# A minibinder against *Mucilaginibacter* DNA primase

The target is DNA primase from *Mucilaginibacter*, possibly a single domain of it.

Target sequence: MSSINTNVSSVQINADLVKIVSGYVLLQESRNVLKGNCPFHQDNAASFMVAPAKNIFKCFGCGKEGGPVEFMVLIKNRNITKIQ

Starting binder: RRRKFKSKKVEKLYEKYLRLIQRNGGKAAAKYFDEFAEEAEEIVEDEDELDDIMEEFLDDLFRRN

Here is the predicted structure of the unmutated complex.
Amino acid sequence: MSSINTNVSSVQINADLVKIVSGYVLLQESRNVLKGNCPFHQDNAASFMVAPAKNIFKCFGCGKEGGPVEFMVLIKNRNITKIQ
Amino acid sequence: RRRKFKSKKVEKLYEKYLRLIQRNGGKAAAKYFDEFAEEAEEIVEDEDELDDIMEEFLDDLFRRN
């Protein structure tokens, strides 16, 4: 019998949001922001922005915003559905 | 308002693009951000001043409060 090794995402409240988001969203750097298509709504305009110096994101299309914790909550709900 | 800019030209550019992104919503935000950054870089000679301007711009865009 082996214990289940579940590698839960190592999301920390102060984790590097850019690193986390880059695992789910293709980001392109522009000055002090990163941009990509929002993973939470149908987006073709790169409305999803990450501000690395502030460690926050905001989608200007759907309005979702927050830090690493908020992103992980939102993306995990999406990933759970995908697994099913 | 956070801070006065040293250049009135940059101040007007800043307010223009902030308003454009806020009025037009997310589909235009990435485009307008790039345009602001490019135009501001052409006006502002001091890299430290440009960094401050871009940081302030993101603060206004990313209002969390």

Every structure and every effect on binding described here is computed, not measured.

## Around target Phe60 and Arg31

The first mutant combines G26I and L61R and is far inferior by the score to its parent, the starting design. In the parent, binder Gly26 grazes target Phe60 and Gly61, while binder Leu61 rests on Phe60 and makes a backbone hydrogen bond to target Lys58. The mutant cannot be placed reliably. Crowding at position 26 or a charge beside the aromatic ring could be responsible.

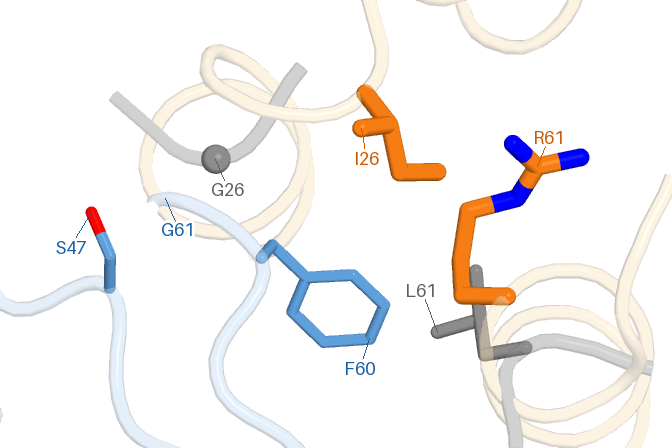
Binder changes L61R and G26I near target Ser47, Phe60 and Gly61, with old side chains gray, new ones orange and target residues blue. These views use one predicted model apiece and draw its polar contacts as dashes; the text counts only contacts that most of the models share.

With M54P and R64M, the score is inferior. Binder Met54 lies against target Arg31 and forms a backbone hydrogen bond with target Asn32; proline keeps only the Arg31 contact and may distort helix 3. Binder position 64 has no persistent contact either way, and binder Ala30 loses touch with target Ala46.

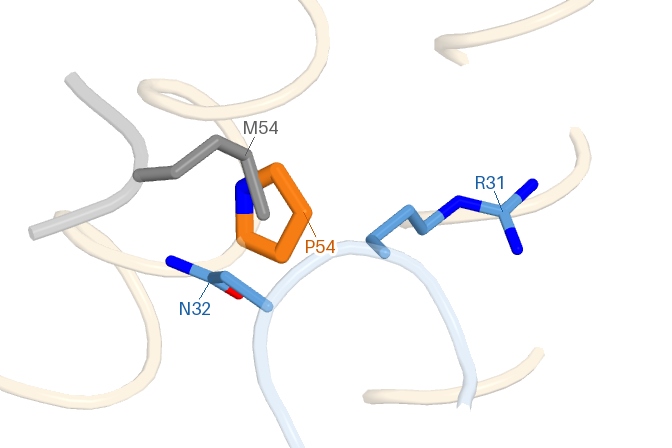
Binder change M54P beside target Arg31 and Asn32.

I21A with E41D leaves the score about level. The shorter side chains give up binder Ile21's packing on target Phe60 and binder Glu41's packing and salt bridge with target Arg31. Neither contact appears essential.

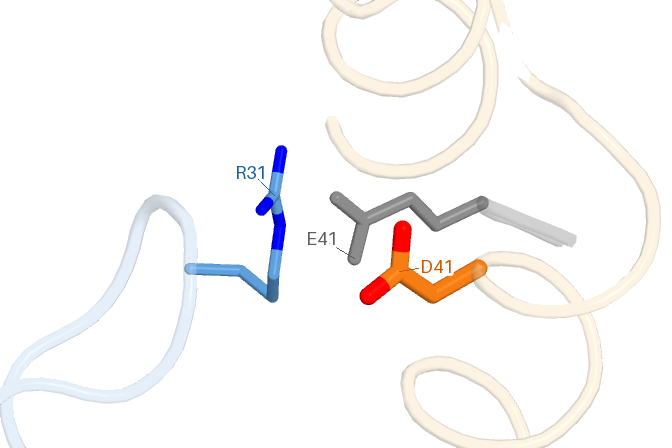
Binder change E41D beside target Arg31.

The mutant carrying K27S and R63E is comparable to the parent. Binder position 27 only brushes target Ala45 and Ser47, with serine also skimming Phe60, and binder position 63 stays marginal to target Lys58. Such light contact probably explains the tolerance, even of a charge reversal.

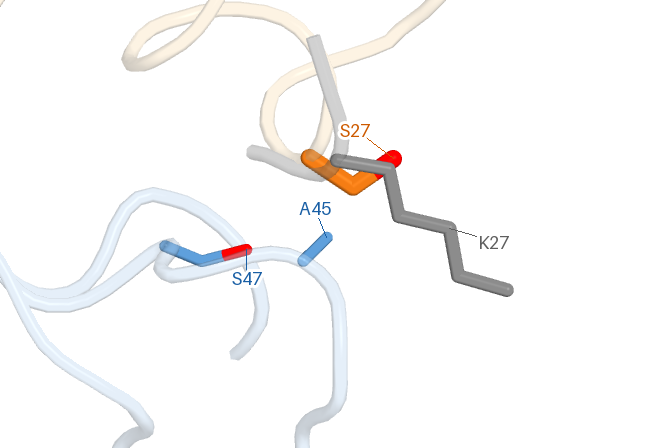
Binder change K27S near target Ala45 and Ser47.

## The target's strand surface

M54Q together with F62L is far inferior by the score, and no dependable binding arrangement emerges. In the parent, binder Phe62 covers target Met49, Ala51, Ile56, Phe57, Lys58 and Phe60. Leucine may be too small for this largely nonpolar patch, although replacing binder Met54 with a polar residue beside target Arg31 could also contribute.

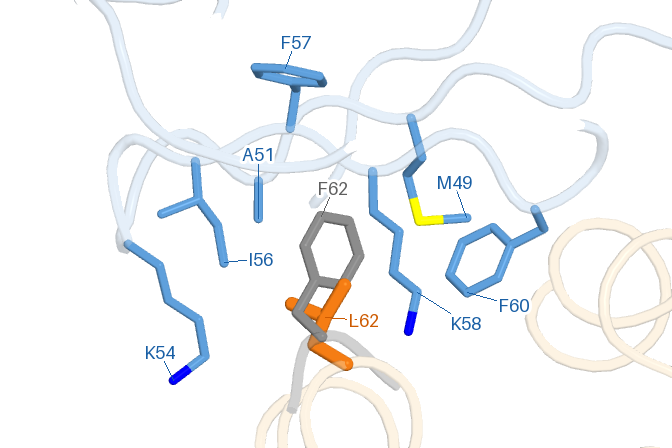
Binder change F62L among target Met49, Ala51, Lys54, Ile56, Phe57, Lys58 and Phe60.

Pairing E55Q with F62W makes little difference to the score. Tryptophan covers the same target residues as phenylalanine and adds a backbone hydrogen bond to target Lys58, so the patch seems to accept a larger ring. The neutral binder Gln55 forfeits the salt bridge to target Lys54, a loss that new hydrogen bonds from binder Asp51 and Asn65 may offset.

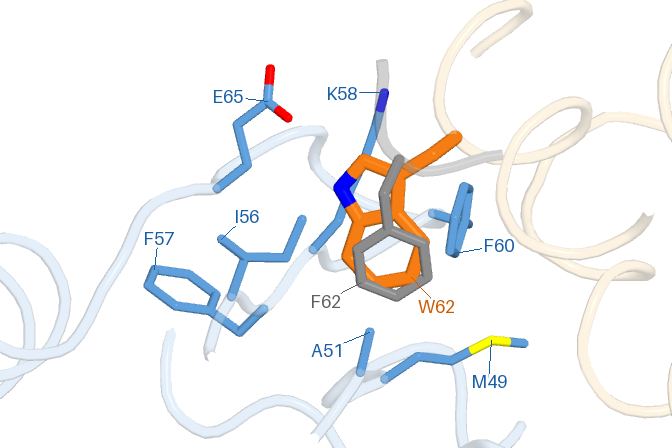
Binder change F62W among target Met49, Ala51, Ile56, Phe57, Lys58, Phe60 and Glu65.

For F33Y with D59H, the score is essentially unchanged. Binder Phe33 packs against target Ser30, Val33 and Met49. Tyrosine keeps the latter two, leans on target Arg31 and hydrogen-bonds to its backbone. Binder His59, however, loses the packing and salt bridge that aspartate had with target Lys54, so a gain and a loss may cancel.

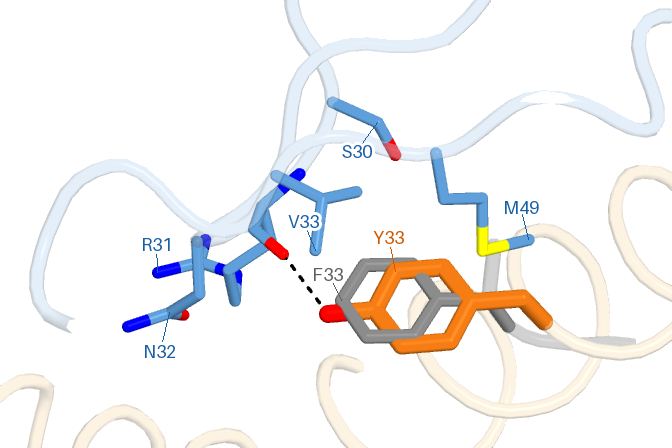
Binder change F33Y among target Ser30, Arg31, Asn32, Val33 and Met49.

The A30G and L61E mutant is inferior by the score. Without its methyl group, binder position 30 keeps a backbone hydrogen bond to target Lys35 but no longer packs on Lys35 or Ala46. Binder Glu61 retains leucine's contacts, yet puts a charge against target Phe60. That mismatch, or glycine's tendency to loosen a helix, may account for the decline.

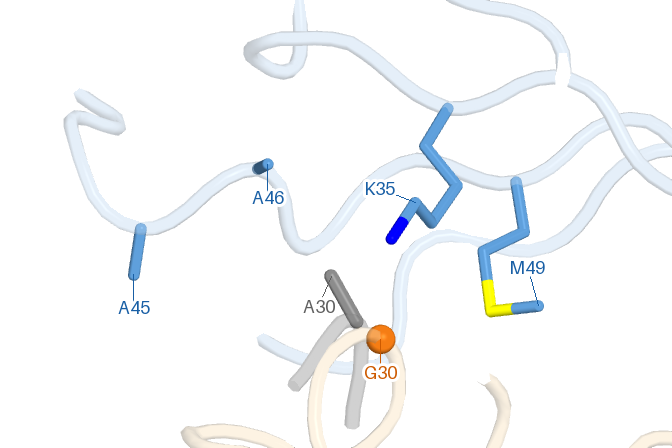
Binder change A30G near target Lys35, Ala45, Ala46 and Met49.

Combining M54E and F62H gives a far inferior score, with no reliable placement on the target. Histidine is aromatic but smaller and more polar than binder Phe62, and probably suits the nonpolar patch poorly. Binder Met54 is again replaced by a polar residue as well, so the two effects cannot be separated.

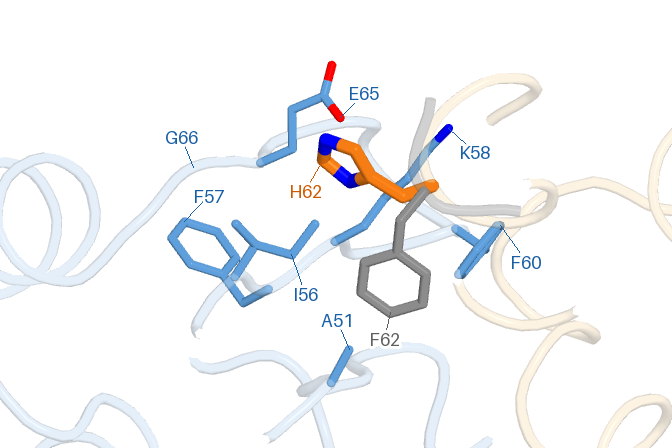
Binder change F62H, laid onto the parent's pose, with target Ala51, Ile56, Phe57, Lys58, Phe60, Glu65 and Gly66.

## Target Lys35, Asn32 and Phe60

D34T and E41Y yield a mutant inferior by the score. Binder Asp34 hydrogen-bonds to target Ser30 and forms a salt bridge with target Lys35, whereas threonine manages only a hydrogen bond to Lys35. Binder Tyr41 loses contact with target Arg31. Since that loss was tolerated with E41D, suspicion falls on position 34, though threonine is not tested alone.

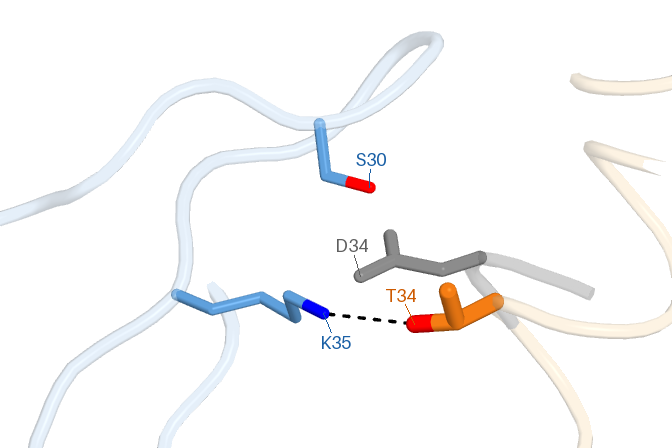
Binder change D34T beside target Ser30 and Lys35.

With D34N and L58E, the score stays near the parent's. Binder Asn34 gives up the salt bridge but hydrogen-bonds to both target Ser30 and Lys35. Binder Leu58 sits against target Asn32, Val33, Ala51 and Lys54; glutamate preserves most of this packing while adding a hydrogen bond to Asn32 and a salt bridge to Lys54. These polar partners may compensate for the lost hydrophobicity.

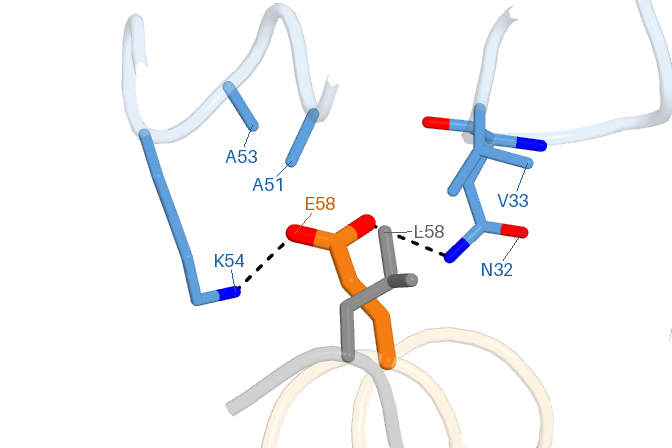
Binder change L58E among target Asn32, Val33, Ala51, Ala53 and Lys54.

G26L plus L58F is inferior by the score. Binder Leu26 now packs on target Phe60, while binder Phe58 shifts from target Asn32 and Lys54 toward Met49 and Ile56. Binder Phe62 in turn loses target Met49 and Ala51, suggesting that the two rings compete for one patch.

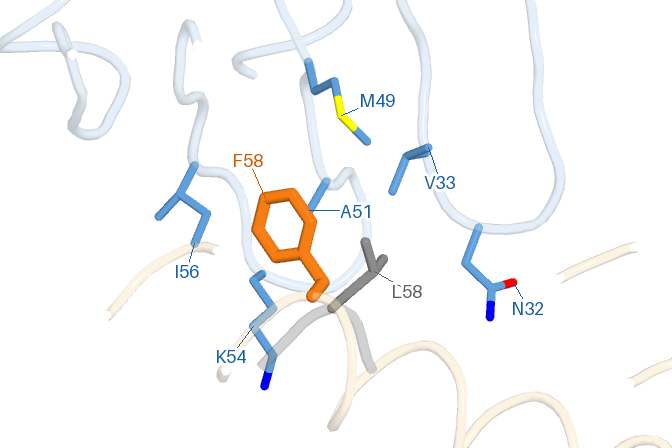
Binder change L58F among target Asn32, Val33, Met49, Ala51, Lys54 and Ile56.

The mutant with R1S and L61I is superior by the score and becomes the parent. Binder position 1 makes no lasting contact before or after. Binder Ile61 still packs on target Phe60, though without leucine's backbone hydrogen bond to target Lys58. Elsewhere, binder Asp51 and Glu55 gain hydrogen bonds to target Asn32, and binder Ala30 loses its packing. The branched side chain may seat helix 3 differently, but the same Asn32 bonds appear in mutants that do not improve, so the contacts do not fully explain the gain.

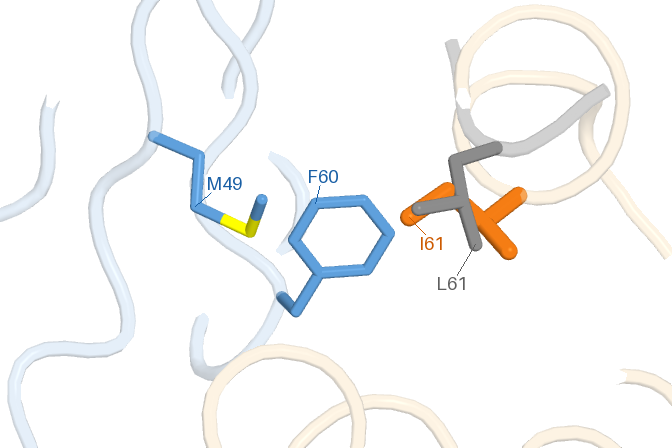
Binder change L61I beside target Met49 and Phe60.

## Target Arg31 and the neighbouring surface

Against this parent, E47I with L50F is far inferior by the score. Binder Glu47 now forms a salt bridge with target Arg31, which isoleucine cannot replace, and binder Phe50 only grazes the arginine on which leucine packed. Binder Phe33 and Met54 also lose Arg31, suggesting that the whole cluster around it is disturbed.

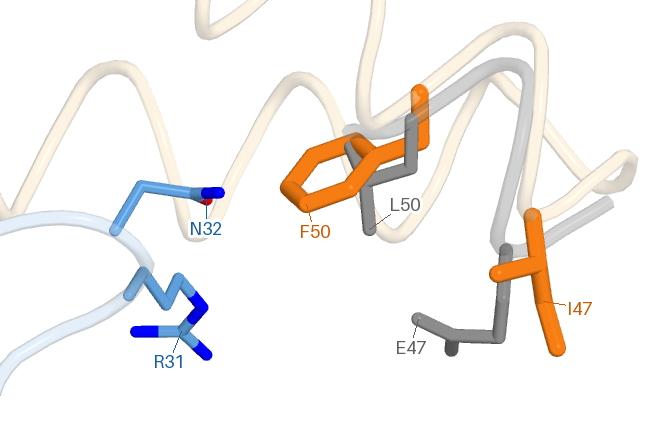
Binder changes L50F and E47I near target Arg31 and Asn32.

A29S and E47L also produce a far inferior score. Binder Ser29 touches target Phe60 as alanine did, though with a more polar group. Binder Leu47 abandons target Arg31, and the salt bridge between binder Glu55 and target Lys54 disappears too. Loss of the acid at position 47, shared with the preceding mutant, is the likelier cause.

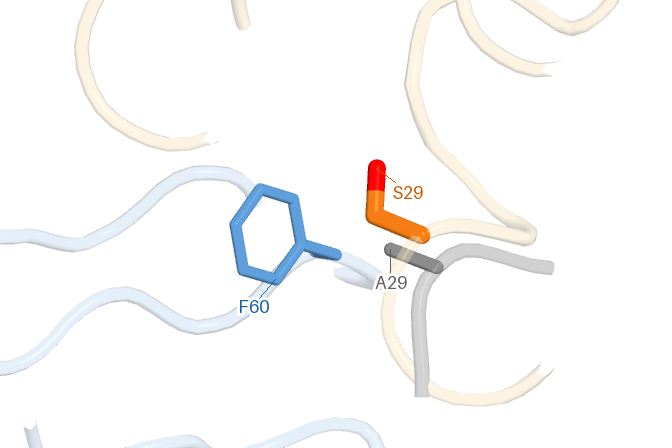
Binder change A29S beside target Phe60.

F33Y combined with L58I is far superior by the score, and both changes pass into the new parent. Binder Tyr33 exchanges packing on target Arg31 for a hydrogen bond to its backbone, while staying on target Val33 and Met49. Binder Ile58 keeps leucine's contacts with target Asn32 and Val33 and adds Lys54. Binder Gly26 also gains a backbone hydrogen bond to target Ser47. F33Y made no net difference alongside D59H in the starting design, so the gain may come from isoleucine, from tyrosine with Asp59 retained, or from both.

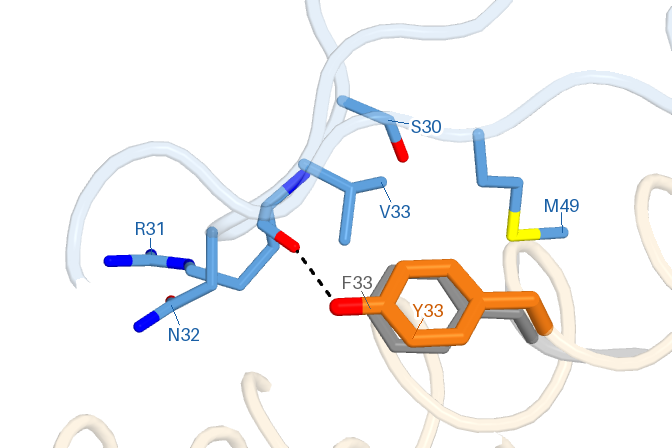
Binder change F33Y among target Ser30, Arg31, Asn32, Val33 and Met49.

By the score, D34Y with E47D is inferior to this parent. Binder Tyr34 merely brushes target Ser30, losing aspartate's hydrogen bond there and its salt bridge to target Lys35. Binder Asp47 still pairs with target Arg31, which points to position 34 as the more probable source of the decline.

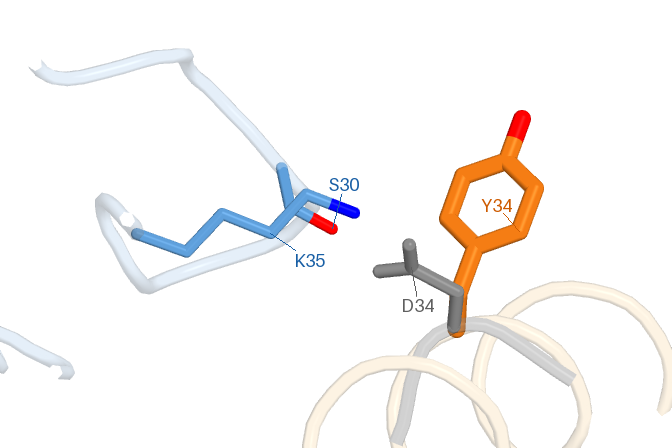
Binder change D34Y beside target Ser30 and Lys35.

The E47S and E55D mutant has an inferior score. Binder Ser47 loses the salt bridge to target Arg31. Binder Asp55 keeps the one to target Lys54 but, perhaps for lack of reach, drops glutamate's hydrogen bonds with target Asn32 and Lys54. Binder Asp51 also lets go of Asn32, so this polar network thins at several points.

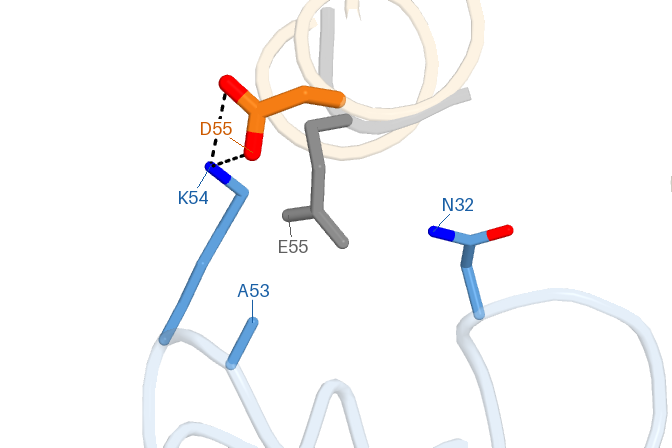
Binder change E55D near target Asn32, Ala53 and Lys54.

A30P with E45P scores on a par with the parent, which is retained. Binder Pro30 trades alanine's packing on target Lys35 and Ala46 for a backbone hydrogen bond to Lys35, and binder Gly26 loses its bond to target Ser47. Binder position 45 lies in a loop without steady target contact, where proline plausibly costs little.

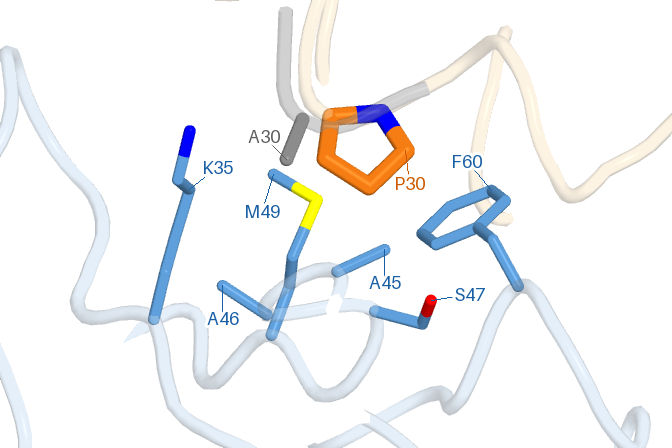
Binder change A30P among target Lys35, Ala45, Ala46, Ser47, Met49 and Phe60.

## The complete interface

The best design carries R1S, F33Y, L58I and L61I. It is far superior to the starting design by the score, and its interface is predicted with confidence.

Final binder: SRRKFKSKKVEKLYEKYLRLIQRNGGKAAAKYYDEFAEEAEEIVEDEDELDDIMEEFIDDIFRRN

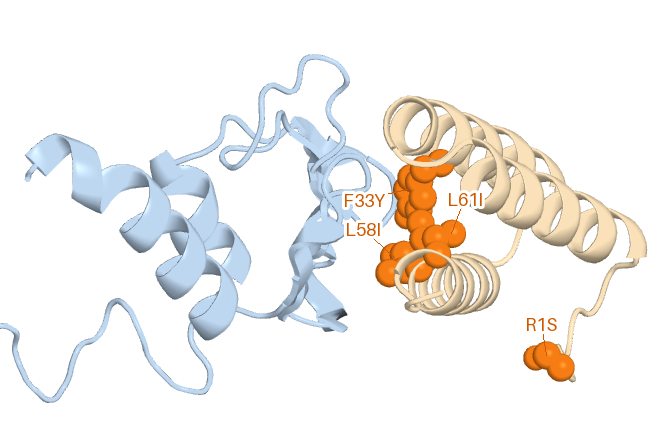
The whole final complex, with the target pale blue, the binder pale orange and side chains that differ from the start as orange spheres.

Because changes come in pairs, the preferences at single positions are inferences. On the target's nonpolar surface, the predictions favor a large aromatic residue, phenylalanine or tryptophan, at binder position 62, and isoleucine at 61 against target Phe60. Isoleucine at binder position 58 fills the space by target Val33, where glutamate is also tolerated. Tyrosine at binder position 33 combines packing on target Val33 and Met49 with a hydrogen bond to the Arg31 backbone.

Around this core, the predictions favor acids facing the target's basic residues: binder Glu47 with target Arg31, binder Asp34 (or a neutral asparagine) with target Ser30 and Lys35, and binder Glu55 and Asp59 with target Lys54. Binder Met54 and Leu50 are best kept beside target Arg31, while binder positions 21, 27, 41, 45 and 63 appear more forgiving.

The substitutions to avoid, as modelled, are a smaller or polar side chain at binder position 62, a charge at 61, bulk at 26, an aromatic ring at 58, glycine at 30, proline or a polar residue at 54, threonine or tyrosine at 34, and above all a hydrophobic residue in place of the acid at 47.